The target is the protein component of ribonuclease P from Clostridia, part of the enzyme that trims the 5′ leader from precursor tRNA. The site spans a β-sheet face bearing small and hydrophobic side chains, together with neighbouring helices and loops rich in arginine and lysine.

Target sequence: MKRCYSLKRNKEFRRVYRNGKTVGSHTLVLIYLSGRQPEKRIGFAVGKKIGSAVVRNRVKRRLREAVTPLLPEIAPGCRLIFIARLPILDASFQEIESTVRRLVQKAGLLG

The starting design is a 63-residue minibinder with an extended, acidic N-terminal loop followed by two helices.

Starting sequence: QEIEEFDITEDGPEPGLEIANLILEAAERYFKENGFGNPIMVSFFKDYLEIRKELLETIKRLQ

Backbone model:
Amino acid sequence: MKRCYSLKRNKEFRRVYRNGKTVGSHTLVLIYLSGRQPEKRIGFAVGKKIGSAVVRNRVKRRLREAVTPLLPEIAPGCRLIFIARLPILDASFQEIESTVRRLVQKAGLLG
Amino acid sequence: QEIEEFDITEDGPEPGLEIANLILEAAERYFKENGFGNPIMVSFFKDYLEIRKELLETIKRLQ
């Protein structure tokens, strides 16, 4: 698993922001776009308004854990950016899982 | 398939401004296609207007 923490170095995620479609919920927003290669790429944006570094890292871990079981069902070649909203701090893990699935389904990417 | 995970949140006002600008470009597309009828999405994008304003003020003070 490769981490990249600079938008300047990841032109593909900049392209997702610029050209992607958006679906959202109370706790989470998804921006998505099709890529050129078959691998799936997932970005997590957890801004400083969410909390301290410890809190933000926990939110990212919970999002990763919620997305991972869904990966086999997600369309190949897509690029996803999950943007956390403040109410995610009060969500159960099951609510986060349900929200992730619903957003991906609404994006038409389950298949 | 392998997930490439990364933290898109940038430290510092100039990288944060770039992200905020990109999200607000996405807002323009969203509202063109969907209108302003979804209060959740209006609230989300308004948050980023305020974030951009704060970042611009911070950059101005550092100059």

Nothing here is measured: the structures and the effects of all edits come from a model that predicts structure. Each step applies edits to the running best, initially the starting design, and edited positions always belong to the binder.

The first step is Q1S+E5M, in the N-terminal loop. Q1 rests against target K40, while E5 forms salt bridges with target R3 and R64 and touches target M1 and F44. Predicted affinity is about the same, and the starting design stays. S1 only grazes target P38, and M5 lies against target F44, R64 and V67. New hydrophobic contact and added backbone hydrogen bonds to target K40 may offset the lost salt bridges, which include one from binder D7 to target K60.

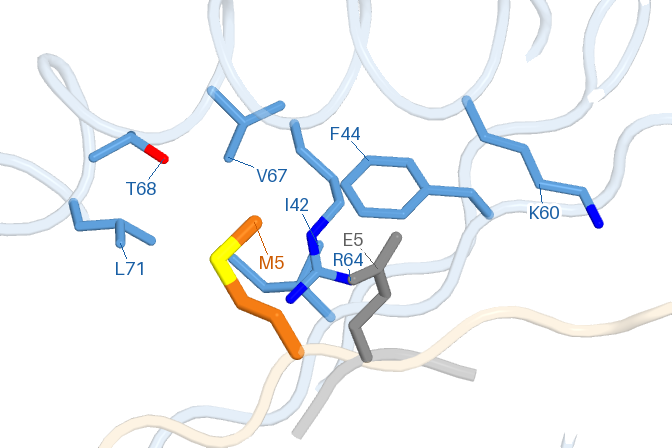
E5M, with the old side chain in gray, the new one in orange and target residues, including F44, R64 and V67, in blue. The close-ups each come from a single predicted structure, whose polar contacts are dashed; some don't hold up in repeat predictions, and the text doesn't count them.

G12N+I40V alters a loop glycine with no lasting target contact and a helix 2 isoleucine that touches target S25. The variant is predicted to bind far worse. The model cannot place it reliably, so its contacts are unknown. The loop may need the backbone freedom of glycine, or valine may be too short to cover target S25; the pair does not separate these possibilities.

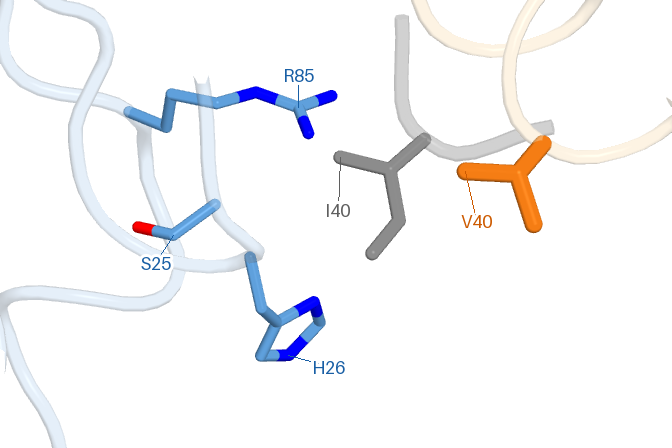
I40V near target S25, H26 and R85, with the variant laid onto the earlier pose.

In L22W+E54M, the helix 1 leucine sits among target L7, R14, Y17 and R18, whereas E54 in helix 2 has no regular partner on the target. Predicted affinity decreases sharply, and no dependable binding mode remains. Position 22 is the likelier cause: leucine fits between a tyrosine ring and the aliphatic stems of arginines, where an indole may be too bulky.

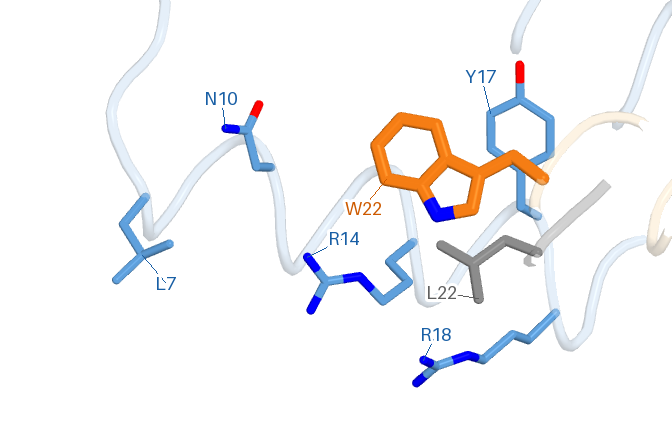
L22W among target L7, N10, R14, Y17 and R18.

E18N+A26L changes two residues in helix 1. E18 touches target L7 and pairs with target R14, and A26 lightly brushes target Y17, T22 and I31. This design ranks worse. L26 now presses against target T22 and I31, but N18 makes no stable contact, and binder R29 loses its packing against target R18. The fuller packing may fail to repay the lost salt bridge, or the leucine may itself crowd the helix.

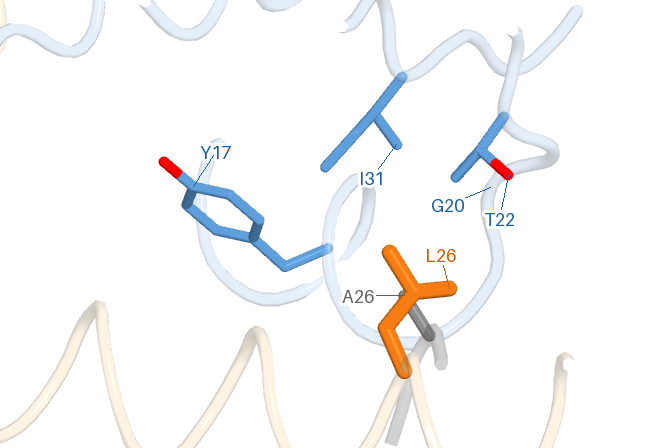
A26L beside target Y17, G20, T22 and I31.

I3V+D47E shortens a loop residue that lies on target I42 and L71 and lengthens a helix 2 acid paired with target R85. Predicted affinity increases, and this design becomes the running best. V3 touches target K40 and L71, E47 keeps the salt bridge, and binder E2 and E4 gain backbone hydrogen bonds to target K40. The smaller valine may let the loop settle along the target backbone, or glutamate may reach the arginine more comfortably.

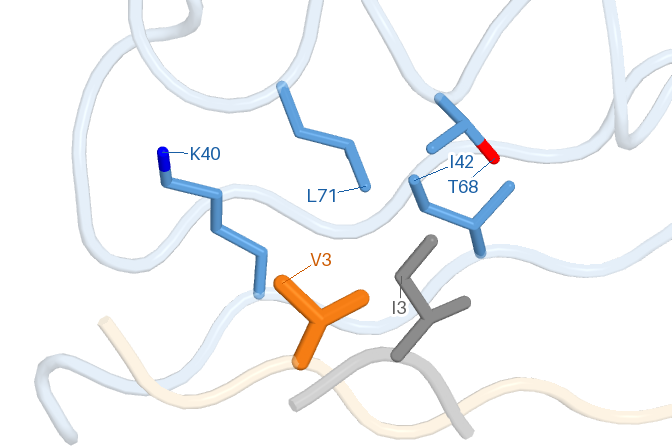
I3V with target K40, I42, T68 and L71.

V3I+I51M restores isoleucine where V3 meets target K40 and L71, and replaces the helix 2 isoleucine resting on target K49. The ranking is essentially unchanged, so neither edit is carried forward. I3 touches target L71, M51 has no persistent contact, and binder F6 and E18 pick up packing on target N10 and L7, respectively. Unless the effects cancel, neither valine at position 3 nor the contact with target K49 seems essential.

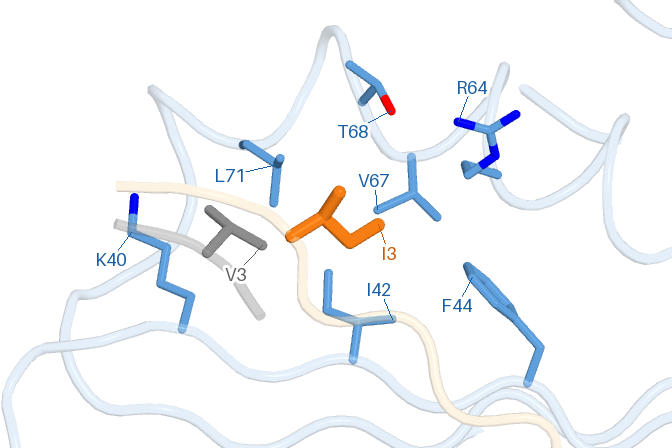
V3I and the target surface around K40, I42 and L71.

Next comes E25A+F45K. E25 in helix 1 forms a salt bridge with target R18, and F45 in helix 2 just reaches target T22. By the model, the variant is much less likely to bind, and its position on the target is uncertain. Alanine cannot pair with arginine, and lysine may disrupt packing that the phenylalanine provides within the binder. Either could account for the result.

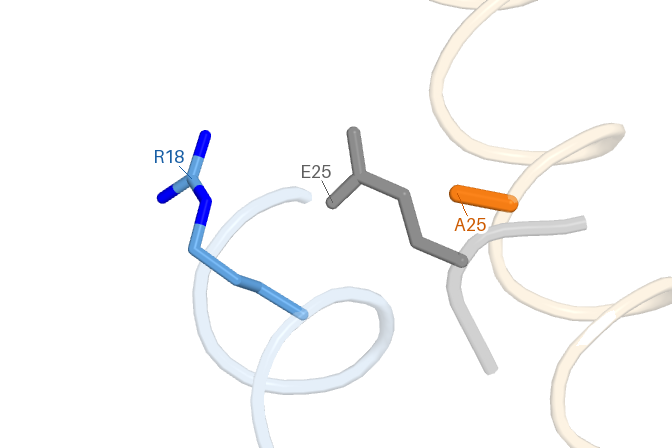
E25A opposite target R18.

D7N+I40Q neutralizes a loop aspartate lying against target K60 and puts a polar side chain in place of I40, which touches target S25 and hydrogen-bonds through its backbone to target R85. Predicted affinity is lower. N7 loses contact, while Q40 keeps the backbone bond but moves to target H26. The binder shifts, and its loop gives up the hydrogen bonds to target K40. The loss may reflect weaker charge attraction at position 7, a preference for isoleucine at 40, or both.

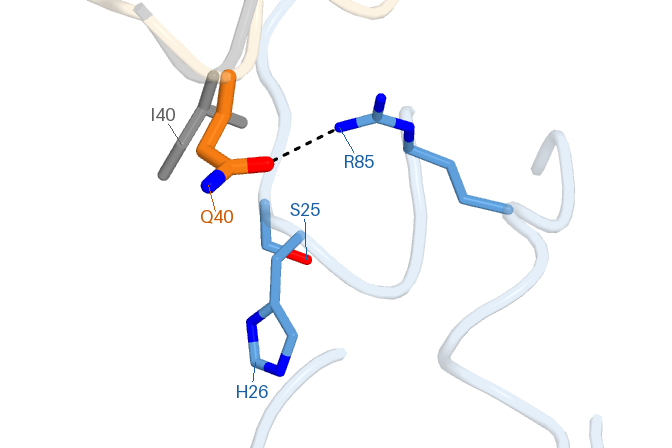
I40Q next to target S25, H26 and R85.

E5R+R29E reverses two charges. E5 lies on target F44 and pairs with target R64. R29, in helix 1, hydrogen-bonds to the backbone of target Y17, R18 and G20 and leans on target R18 and N19. The design ranks far worse, with no trustworthy placement. Arginine can donate hydrogen bonds to several backbone carbonyls at once, which glutamate cannot, and R5 would face a like charge, so both edits are plausible causes.

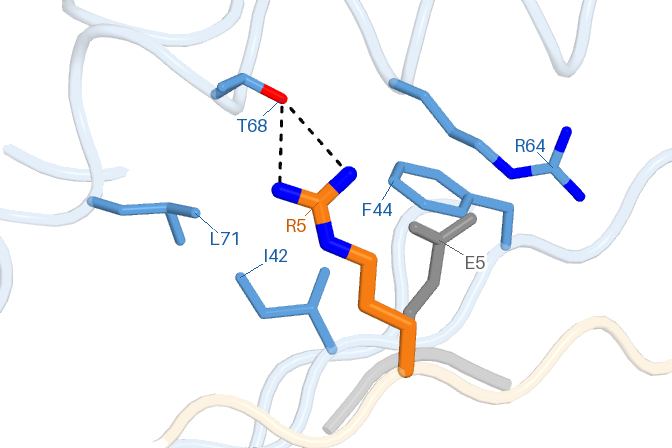
E5R near target I42, F44, R64, T68 and L71.

Q1D+R29E combines the same replacement of the backbone-binding arginine with an edit at Q1, which only skims target K40. Predicted affinity is far lower, and the complex is again poorly defined. Since position 1 is peripheral and accepted serine earlier, the shared R29E is the probable cause. Even on a basic target, a cluster of carbonyl oxygens appears to call for a positive donor.

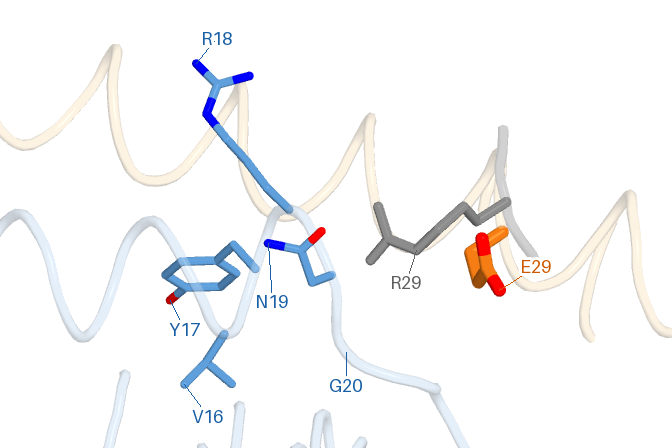
R29E beside target V16 through G20, with the variant laid onto the earlier pose.

In T9K+I23W, the loop threonine makes glancing contact with target K60, and the helix 1 isoleucine sits on target Y17 and I83. The variant is predicted to bind much worse, and the model finds no convincing arrangement for it. Tryptophan may overfill a hydrophobic patch suited to isoleucine, although repulsion between the new lysine and target K60 could also contribute.

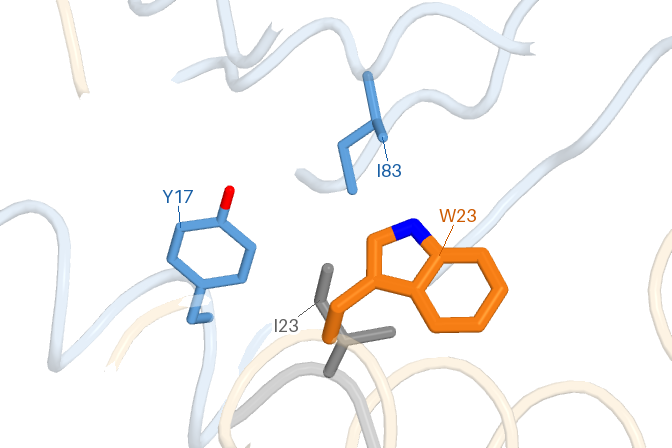
I23W with target Y17 and I83.

E4Q+E10R removes two acids from the loop. E4 forms salt bridges with target R9 and R41 and backbone hydrogen bonds with target K40 and I42; the backbone of E10 bonds to target K48. Predicted affinity decreases. Neither new residue holds a contact, though binder I19 gains one with target Y17. A less negative loop is probably less attracted to this basic surface.

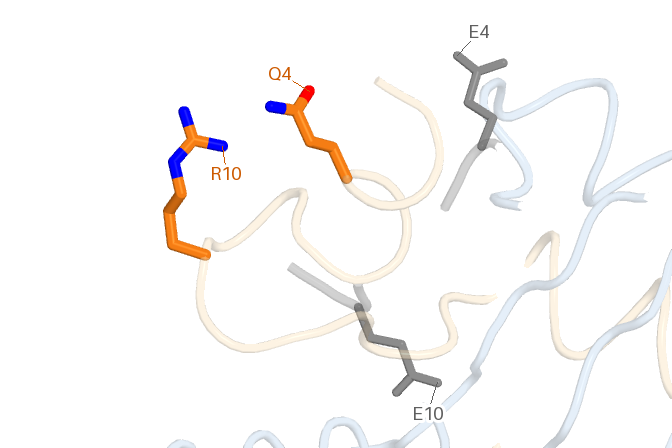
E4Q+E10R, with the old binder laid onto the new pose and no target residue close enough to draw.

E10Q+E47D replaces the glutamate whose backbone bonds to target K48 and shortens the acid paired with target R85. The model finds this design less likely to bind. D47 retains the salt bridge and Q10 touches target F13, but the binder shifts and loses backbone bonds to target K40 and I42. The result fits a preference for glutamate at 47, though both variants so far that lack the acid at 10 also rank worse.

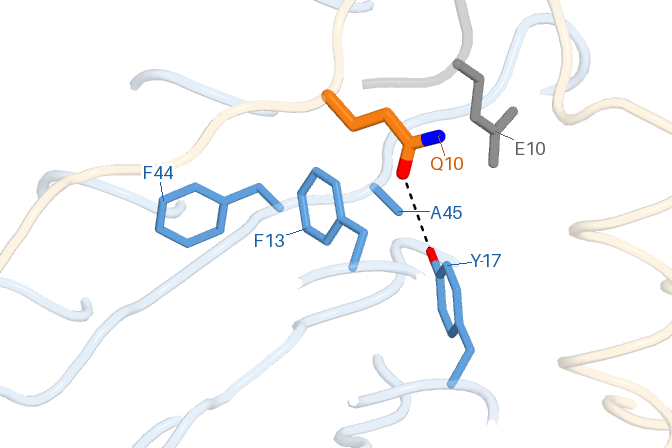
E10Q near target F13, Y17, F44 and A45, with the old binder laid onto the new pose.

E5D+E18L edits two salt-bridging residues: E5, which meets target R64 and F44, and E18, which pairs with target R14. There is a large decrease in predicted affinity, and no reliable contacts can be read. Position 5 accepted methionine earlier, which points toward the lost charge at 18, in line with the step containing E18N. A short aspartate might nevertheless fit poorly where the longer methionine can pack.

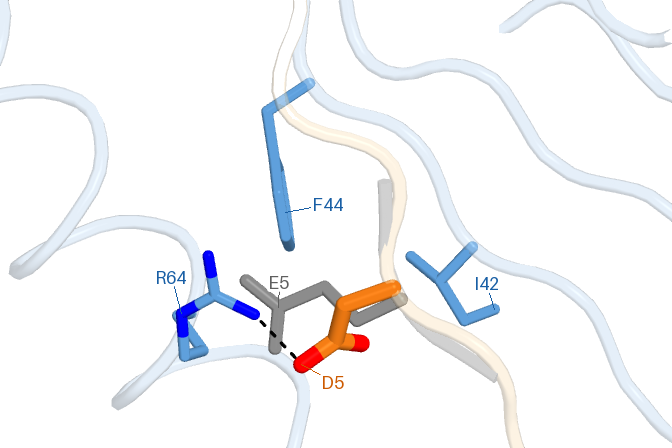
E5D beside target I42, F44 and R64.

E10K+R29A places lysine at the loop position bonded to target K48 and trims away the arginine that reaches the backbone of target Y17, R18 and G20. This variant ranks far worse and has no well-defined place on the target. Alanine adds no negative charge, so simply losing the arginine's hydrogen bonds may be costly, though a positive residue at 10 probably adds its own penalty.

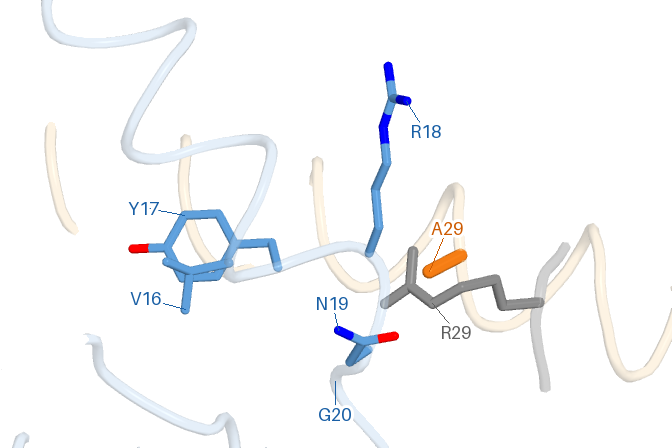
R29A facing target V16, Y17, R18, N19 and G20.

G16D+Y30F puts an acid at a loop glycine without steady contact and removes the hydroxyl from a helix 1 tyrosine lying on target T22. Predicted affinity is higher, and both edits are carried forward. F30 still touches target T22, and D16 has no lasting partner, so the direct contacts do not explain the gain. The binder shifts: its I19, I40 and M41 gain packing on target Y17, G24 and T22, respectively, while its N-terminus releases target K40. Aspartate may stabilize the start of helix 1 or add long-range attraction, and phenylalanine may let the helices seat more closely.

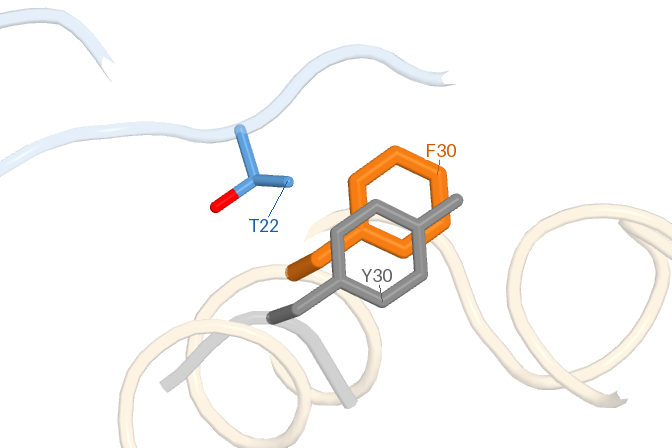
Y30F against target T22.

The best design overall carries I3V+G16D+Y30F+D47E. It is predicted to bind better than the start, and its interface is modelled with confidence.

Final sequence: QEVEEFDITEDGPEPDLEIANLILEAAERFFKENGFGNPIMVSFFKEYLEIRKELLETIKRLQ

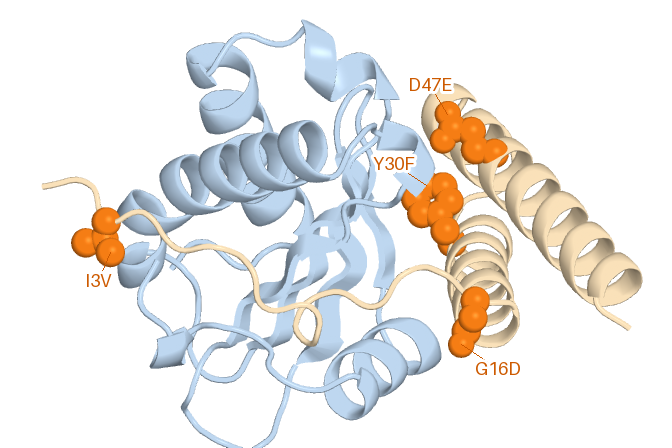
The final complex, with the target in pale blue, the binder in pale orange and side chains that differ from the start as orange spheres.

The predictions favor a binder that covers target Y17, V29 and I83 with hydrophobic side chains, supplied here by binder I19, L22, I23 and F44. Binder F30, M41 and I40 extend this surface over target T22, G24 and S25. Around it, acids meet basic residues: binder D7 pairs with target K60, binder E18 with target R14 and R18, and binder E47 with target R85, which also hydrogen-bonds to binder S43. Binder position 29 is the exception, favoring an arginine that donates hydrogen bonds to the target backbone. The first few binder residues appear less important, since they drop out of the final interface.

The changes to avoid, by the model, are tryptophan at binder 22 or 23, replacement of R29 or I40, loss of the acid at 18, lysine at 45 together with loss of the acid at 25, and added positive charge in the loop. Because all edits come in pairs, these preferences remain inferences, best supported where different variants agree, as they do for R29.